The binding site on this target is a mostly stranded surface where charges of both signs sit close together, interrupted by small greasy patches. A binder has to satisfy the acids and arginines with polar groups while still burying enough nonpolar surface to hold on, and the two demands compete for the same space. The target is a DUF2218 domain-containing protein from Rhodocyclales, and the binder is a nanobody. Every structure and every binding outcome described here was computed; nothing was measured in a laboratory. Residues are numbered sequentially along each chain as shown.

Target sequence: MIQLQTRFAAAEPGKMILKLCKHFRHKVPTVFDATRGEVDFQPGRCVLSAEVDAVHVYIEGADNKEIGRMQYVLDDHVRRFLRASTLVLHWSEAQADTTAPRA

Starting nanobody: EVQLVESGGGLVQAGGSLRLSCAASGSISSNNFMGWYRQAPGKQRVVVASITSSGSAMYSNSVKGRFTISRDNAKNTVYLQMNSLKPEDTAVYYCWLWLRPGRNYWGQGTQVTVSS

Here is the predicted structure of the unmutated complex.
């Protein structure tokens, strides 16, 4: 399991999440509310969360191929929706708060 | 703080049905996602279905049309109705609660075994 995260600035993070999730829902299983979204890229999984003036993006996948595809798609869509053709997302390792089943 | 308790797993013949339940207890904000994931032997855990507090849901393509996720917000309980079960559905099924980034909770899992 490879787990990466990134964060990008957004004046209205909730509206950005809505735009992305409404777009992805036409293509892949997606569920969202005003502050977050979950996308099943089949394979691979993405979680979006609104922060103060930013959107946090988490992805997980089994291998570099799944991860690379999600990175490419997310980079492309974020660039387009922000109208920021020079934006580069900086992906770093994530420590998901995933636990073994809780005792 | 938060505990998730699954029930409803078991052994069933192909074509049969099972209903999974997961009750969440503790400090739970009203605005959350709940869901079901499964892990077959030697495979990574994958999403089966997720549902928001308002009832909006998604399903993996492998279960769409056969499984239904629902929730009872008053009881903080999520359900998975599994119909037309196939041997490929054999896995440990985990309940999942997502409050916010970094605050995810997983149940201990319930075994579902579908025999031919």
């Amino acid at each position: 399991m490879i787990q990466l995260q990134t964060r990008f600035a957004a004046a209205e993070p909730g509206k950005m999440i809505l735009k992305l999730c409404k777009h992805f829902r036409h293509k892949v299983p997606t569920v969202f509310d005003a502050t977050r979204g979950e996308v099943d890229f089949q394979p691979g999984r993405c979680v979006l969360s609104a922060e103060v003036d930013a959107v946090h993006v988490y992805i997980e996948g089994a291998d570099n191929k799944e991860i690379g595809r999600m990175q490419y798609v997310l980079d492309d869509h974020v660039r387009r929706f922000l109208r920021a053709s020079t934006l580069v997302l900086h992906w770093s390792e994530a420590q998901a708060d995933t636990t073994a089943p809780r005792a | 703080e938060v505990q998730l308790v699954e029930s409803g797993g078991g052994l069933v013949q192909a074509g049969g049905s099972l209903r999974l339940s997961c009750a969440a207890s503790g400090s739970i904000s009203s605005n959350n996602f709940m869901g079901w994931y499964r892990q077959a032997p030697g495979k990574q855990r994958v999403v089966v279905a997720s549902i928001t507090s308002s009832g909006s849901a998604m399903y993996s393509n492998s279960v769409k049309g056969r499984f239904t996720i629902s929730r009872d917000n008053a009881k903080n309980t999520v359900y998975l109705q599994m119909n037309s079960l196939k041997p490929e559905d054999t896995a440990v099924y985990y309940c999942w609660l997502w409050l916010r980034p970094g605050r995810n909770y997983w149940g201990q899992g319930t075994q579902v075994t579908v025999s031919s």

In the starting model, the nanobody lay over the target strands containing Val31 to Asp40 and Arg45 to Ser49. Its first CDR placed Phe33 against Val31, Phe32, Asp33, Arg36, Gly37 and Glu38 of the target. From the second CDR, Ser50 hydrogen-bonded to Glu38 and Met58 packed on Pro29, Thr30, Val31 and Glu38. The third CDR brought Trp96, Trp98, Leu99 and Pro101 to the middle of the site. This design was the first incumbent.

The first variant carried two mutations in the third CDR, W96V and L99W. It was predicted to bind more weakly than the incumbent, which therefore stayed in place. Trp96 had packed on the target's Glu38, and Val96 made no steady contact. Leu99 had given a backbone hydrogen bond to Arg36, whereas Trp99 only grazed that residue. Asn31 gained a side-chain hydrogen bond to Arg36, but Tyr37 lost its bond to Glu38. Valine's much smaller surface may have contributed, though the pair cannot be separated.

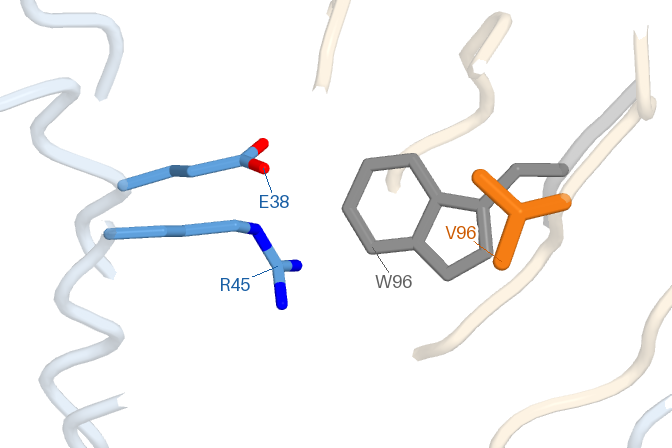
W96V in close-up, with the old side chain in gray, the new one in orange and the target's Glu38 and Arg45 in blue. These views use one predicted model apiece and draw its polar contacts as dashes; some don't hold up in repeat predictions, and the text doesn't count them.

The next mutation, F33L, replaced the first-CDR phenylalanine with a smaller, non-aromatic side chain. This variant was predicted to bind more tightly and became the incumbent. The gain came despite a shorter contact list: Phe33 had touched six target residues, while Leu33 packed only on Arg36. Elsewhere, the binder's Trp98 gained a hydrogen bond to Ser49 and packing on Tyr58, and Thr52 came to rest on Phe32. Perhaps the smaller side chain left its neighbors more room to settle.

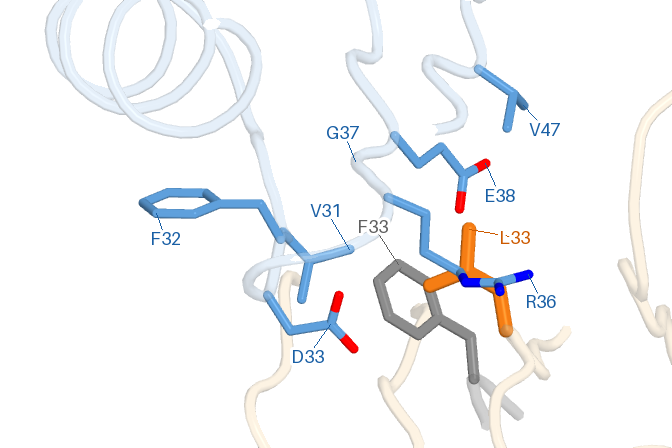
F33L in close-up, with the target's Val31, Phe32, Asp33, Arg36, Gly37, Glu38 and Val47.

Two second-CDR mutations followed together, T52P and S56F. The variant was predicted to bind far more weakly, so Leu33 was kept and neither new residue was. In the incumbent, Thr52 packed on the target's Phe32, and Ser56 lay at the edge of Val31 and Phe32. The model gave no reliable placement for Pro52 or Phe56, so their contacts cannot be read. Rigid proline and bulky phenylalanine are both large departures from small polar residues, and either could have been responsible.

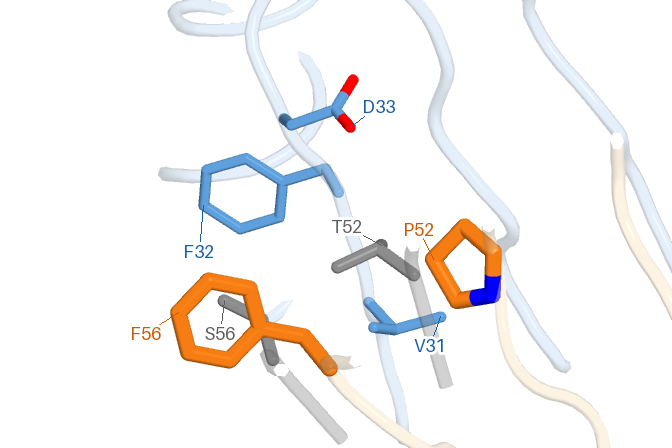
T52P and S56F in close-up, with the target's Val31, Phe32 and Asp33.

N31H in the first CDR was then paired with R100Y in the third. Together they were predicted to bind more tightly, and both were carried forward. His31 kept the backbone hydrogen bond to the target's Arg36 that Asn31 had made, and added packing on Thr35. At position 100 the arginine had found no steady partner, while Tyr100 both packed on and hydrogen-bonded to Glu51. Tyrosine offers an aromatic face and a polar hydroxyl, which plausibly suited that spot. Some contacts were lost, including Leu99's backbone bond to Arg36, and the share owed to each mutation is unknown.

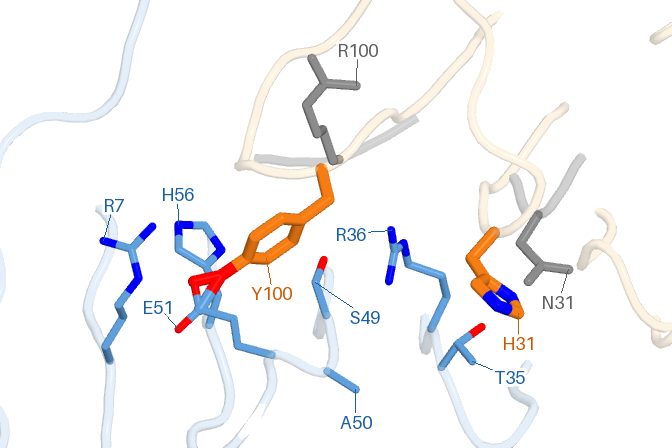
N31H and R100Y in close-up, with the target's Arg7, Thr35, Arg36, Ser49, Ala50, Glu51 and His56.

M58I tested the greasy anchor of the second CDR on its own. The variant was predicted to bind far more weakly, and Met58 remained. That methionine packed across the target's Pro29, Thr30, Val31 and Glu38; for Ile58 the model offered no trustworthy position. Since isoleucine is also nonpolar, greasiness alone was apparently not enough here, and the shape of the side chain probably mattered.

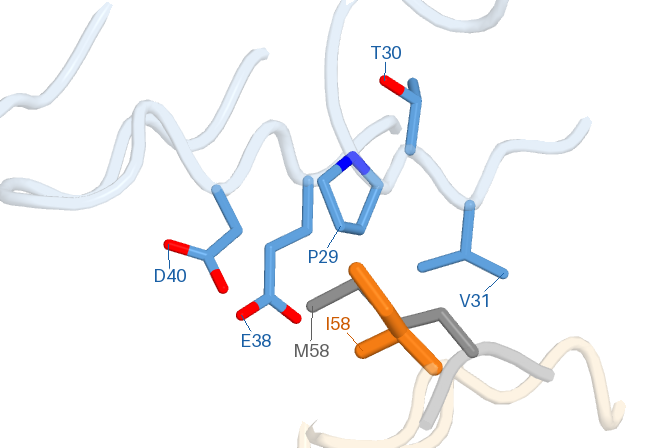
M58I in close-up, with the target's Pro29, Thr30, Val31, Glu38 and Asp40.

A57T, beside that methionine, was combined with R103Y in the third CDR. The pair was predicted to bind more tightly and supplied the new incumbent. Neither site itself changed much: Thr57 skimmed Thr30 and Val31, as Ala57 had skimmed Val31, and Tyr103 brushed Asp97 where Arg103 had brushed Gln95 and Thr98. The clearer gains were nearby. Thr52 picked up a hydrogen bond to Asp33, the side chain of Ser56 bonded to the backbone of Phe32, and Trp96 packed on Arg45. Which mutation brought the improvement was not resolved.

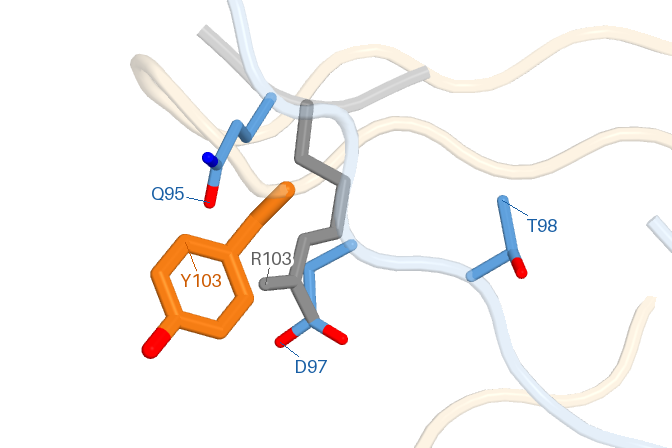
R103Y in close-up, with the target's Gln95, Asp97 and Thr98.

G102T put a side chain on a third-CDR glycine. It was predicted to bind far more weakly, and Gly102 was retained. The glycine made only marginal contact with the target's Gln95 and Asp97, so little direct binding was there to lose, and Thr102 had no dependable pose. Glycine is the smallest and most flexible residue, so the loop may have needed that freedom more than it needed any contact.

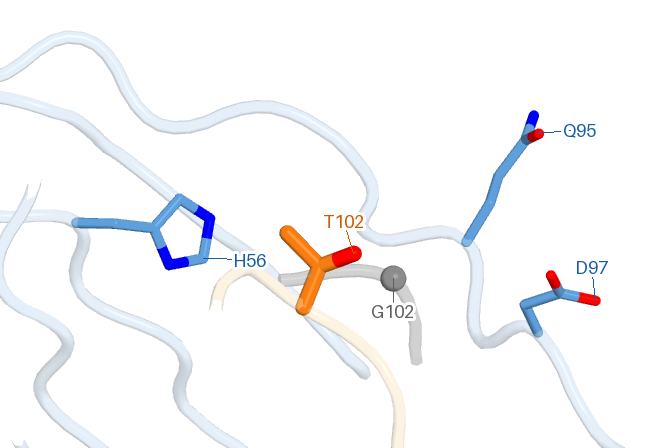
G102T in close-up, laid onto the earlier design's pose, with the target's His56, Gln95 and Asp97.

Position 58 came up again with M58L, an unbranched nonpolar chain exchanged for a branched one of similar size. This variant, too, was predicted to bind far more weakly, leaving Met58 in the incumbent. Here the new residue was placed clearly, and Leu58 packed on the same four target residues as the methionine: Pro29, Thr30, Val31 and Glu38. The one listed loss was Thr52's hydrogen bond to Asp33. That seems too little to account for so large a drop, and the contacts do not explain it.

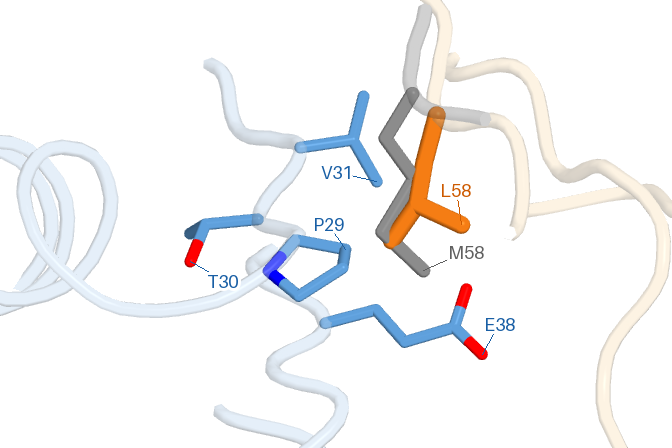
M58L in close-up, with the target's Pro29, Thr30, Val31 and Glu38.

The following variant joined S50Y in the second CDR to N104K in the third. It was predicted to bind far more weakly, and the incumbent was unchanged. Ser50 had hydrogen-bonded to the target's Glu38, while Asn104 had only skirted Asp97 and Thr98. Neither Tyr50 nor Lys104 could be placed with confidence. Tyrosine is far bulkier than serine, which may have disrupted a close-packed spot, but the lysine was never tested apart from it.

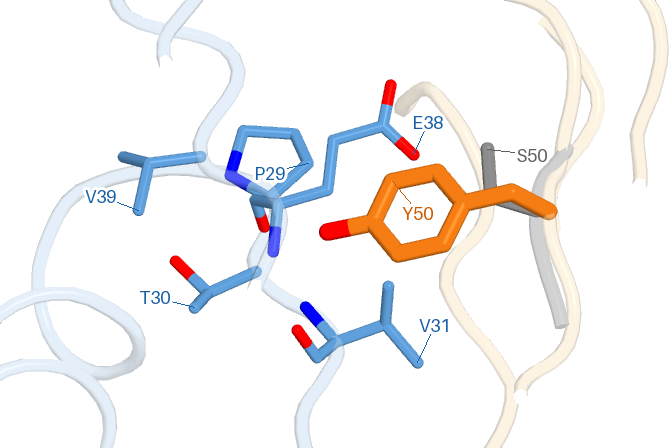
S50Y in close-up, laid onto the earlier design's pose, with the target's Pro29, Thr30, Val31, Glu38 and Val39.

T57I exchanged the recently adopted threonine for a larger, wholly nonpolar residue. The variant was predicted to bind more weakly, though not drastically so, and Thr57 stayed. Ile57 lay just as lightly against the target's Thr30 and Val31 as threonine had. The changes were next door: Thr52 lost its packing on Val31 and its hydrogen bond to Asp33, while Leu33 gained packing on Glu38 and Trp106 a hydrogen bond to Asp97. The added bulk may have disturbed Thr52.

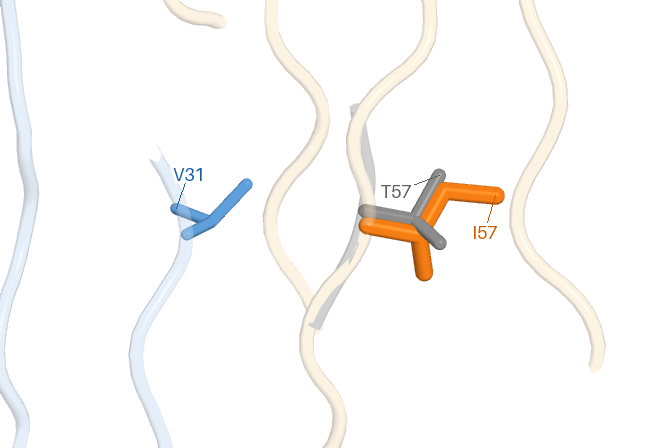
T57I in close-up, with the target's Val31.

Y105R, near the end of the third CDR, swapped an aromatic ring for a positive charge. The predicted binding was essentially unchanged, so the incumbent kept its tyrosine. Tyr105 had packed on the target's Thr98, and Arg105 held no steady contact at all. Losing that contact without a penalty suggests that it had contributed little to the predicted affinity.

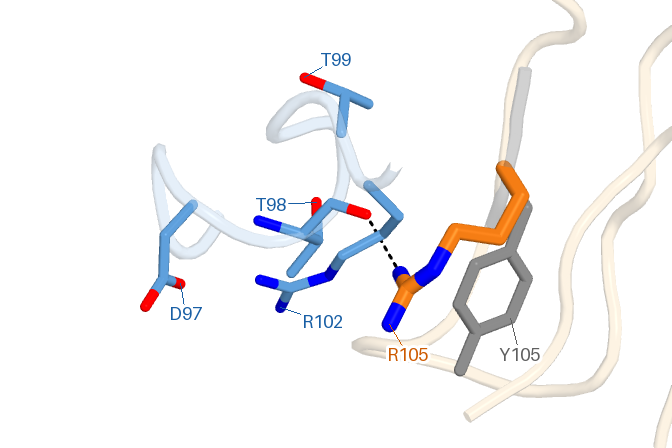
Y105R in close-up, with the target's Asp97, Thr98, Thr99 and Arg102.

L33F restored the original first-CDR phenylalanine, this time alongside M58G. The double variant was predicted to bind far more weakly, and both Leu33 and Met58 were kept. Leu33 had packed on Arg36, and Met58 on its usual group of Pro29, Thr30, Val31 and Glu38; neither replacement had a reliable pose. Glycine has no side chain with which to cover that nonpolar patch, a likely part of the loss, but the pairing hides how much came from the phenylalanine.

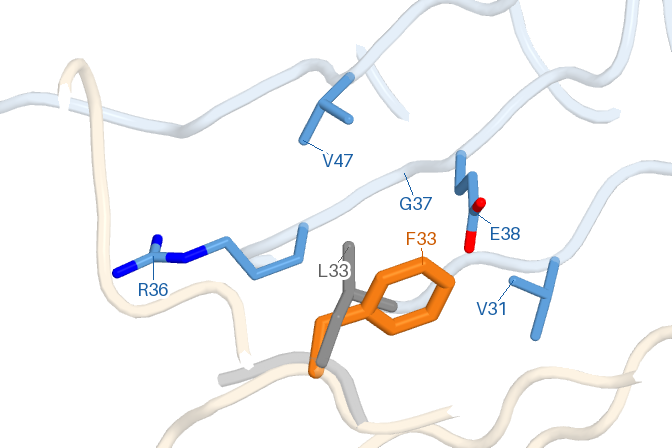
L33F in close-up, laid onto the earlier design's pose, with the target's Val31, Arg36, Gly37, Glu38 and Val47.

S56R and G102A were introduced together, one in the second CDR and one in the third. They were predicted to bind far more weakly, and both were dropped. The side chain of Ser56 had hydrogen-bonded to the backbone of the target's Phe32, and Gly102 had lain lightly against Gln95 and Asp97. Arg56 and Ala102 were not placed convincingly. Arginine is much larger than serine and charged, so it may have been hard to accommodate, yet the alanine could equally have done the harm.

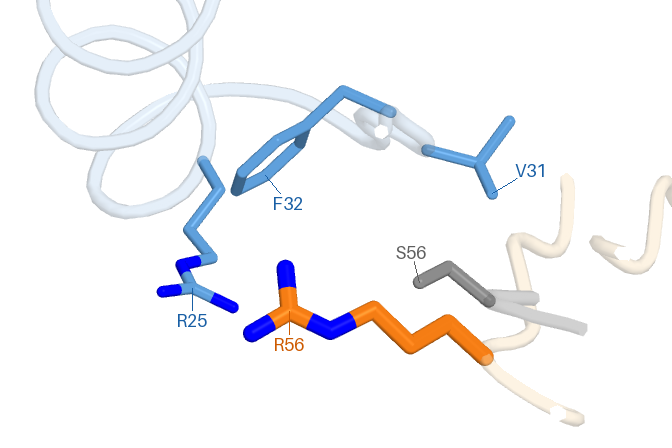
S56R in close-up, with the target's Arg25, Val31 and Phe32.

The next pair, W96Y and P101S, fell entirely within the third CDR. This variant was predicted to bind far more weakly, and the incumbent held. Trp96 had been packing on the target's Glu38, Arg45 and Val47, and Pro101 on Ser49 and His56. No confident position emerged for Tyr96 or Ser101. Both replacements offer less nonpolar surface than the originals, which may be why they fared poorly, though their effects remain entangled.

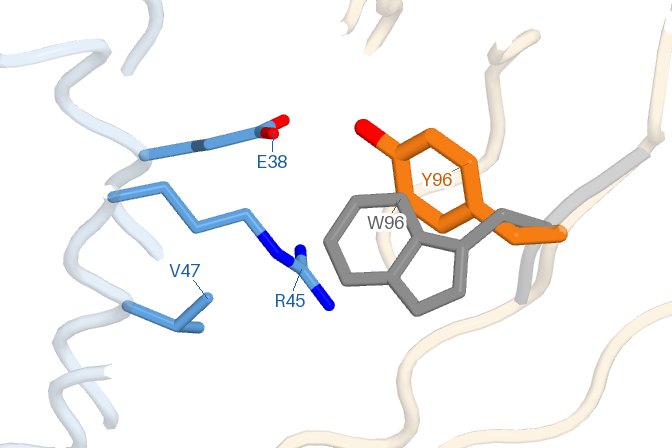
W96Y in close-up, laid onto the earlier design's pose, with the target's Glu38, Arg45 and Val47.

S56T, a conservative change in the second CDR, arrived with P101R, a drastic one in the third. The pair was predicted to bind far more weakly and was not carried forward. At stake were Ser56's side-chain bond to the backbone of Phe32 and Pro101's packing on Ser49 and His56; the model could not settle either new residue. Replacing a compact nonpolar proline with a long charged arginine is the more disruptive step chemically, but that is an inference, not a separate result.

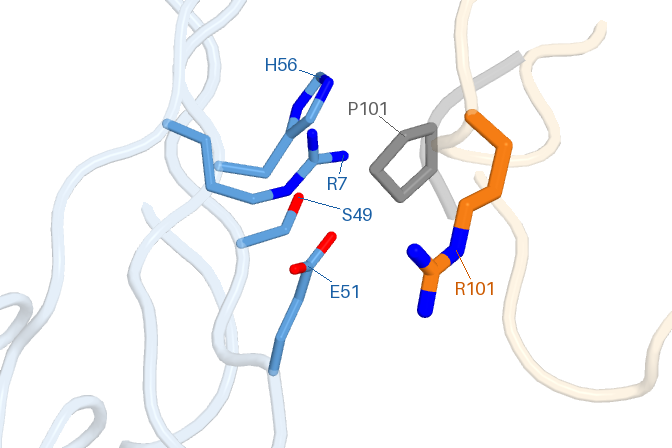
P101R in close-up, with the target's Arg7, Ser49, Glu51 and His56.

T57V set a nonpolar side chain of nearly the same size in place of Thr57. Predicted binding was about the same, so the threonine stayed. Val57 rested as lightly on the target's Thr30 and Val31 as its predecessor. The hydroxyl therefore seems dispensable here, whereas the larger isoleucine had carried a cost.

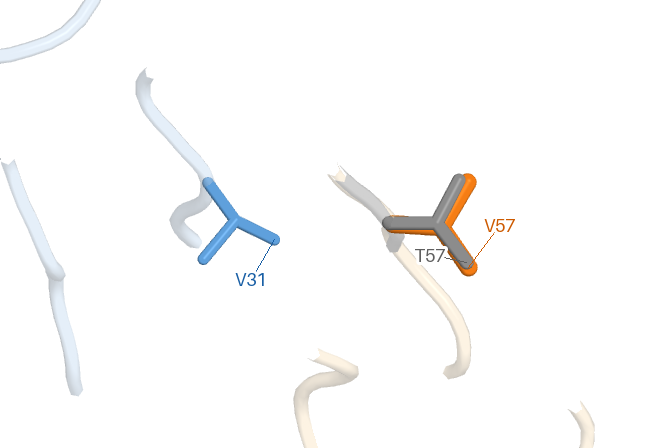
T57V in close-up, with the target's Val31.

The overall best design was thus the incumbent that combined F33L, N31H, R100Y, A57T and R103Y. It was predicted to bind far more tightly than the starting nanobody, with a confidently modelled interface.

Best design: EVQLVESGGGLVQAGGSLRLSCAASGSISSHNLMGWYRQAPGKQRVVVASITSSGSTMYSNSVKGRFTISRDNAKNTVYLQMNSLKPEDTAVYYCWLWLYPGYNYWGQGTQVTVSS

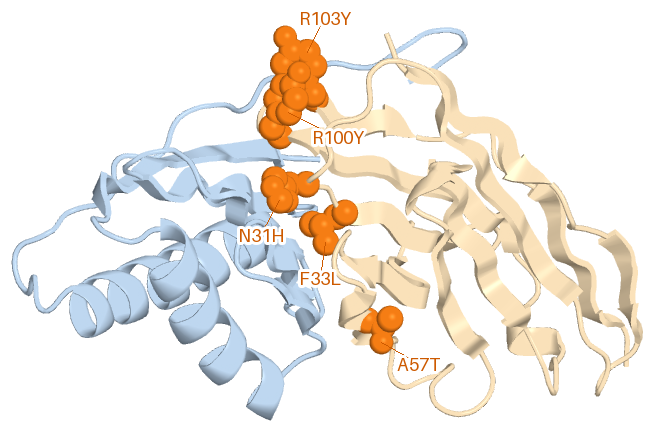
The whole final complex, with the target in pale blue, the binder in pale orange and the side chains that differ from the start as orange spheres.

Taken together, the predictions favor a binder that grips the strands with a few well-shaped nonpolar side chains and meets the charges around them with small polar ones. Met58 was the clearest requirement: isoleucine and leucine each failed badly alone, and glycine did so in a pair, so this patch of Pro29, Thr30, Val31 and Glu38 should be left to methionine. At position 33, leucine was preferred to phenylalanine in the one clean comparison. Trp96 is best kept as a large aromatic over Glu38, Arg45 and Val47, and Pro101 as a compact nonpolar contact for Ser49 and His56, although their replacements were only ever tested in pairs.

Small polar residues appeared to suit the second CDR, where Ser50 faced Glu38, Thr52 met Asp33 and Ser56 reached the backbone of Phe32. Larger or more rigid replacements there coincided with large predicted losses, again always in company. Even threonine at 56 was part of a failed pair, so serine is the cautious choice. Position 57 tolerated threonine or valine, but not isoleucine as well.

In the third CDR, Gly102 should stay glycine: threonine alone was costly, and alanine appeared in a losing pair. Histidine at 31 and tyrosine at 100 came as a favorable package, with contacts to Thr35, Arg36 and Glu51 that make sense, but their separate worth is untested, as is that of tyrosine at 103. Position 105 looked permissive, since arginine matched tyrosine there, which makes it a reasonable place to explore next. The general caution is that a longer contact list did not guarantee a better prediction: leucine at 33 improved matters with fewer contacts, and leucine at 58 failed while keeping all of them.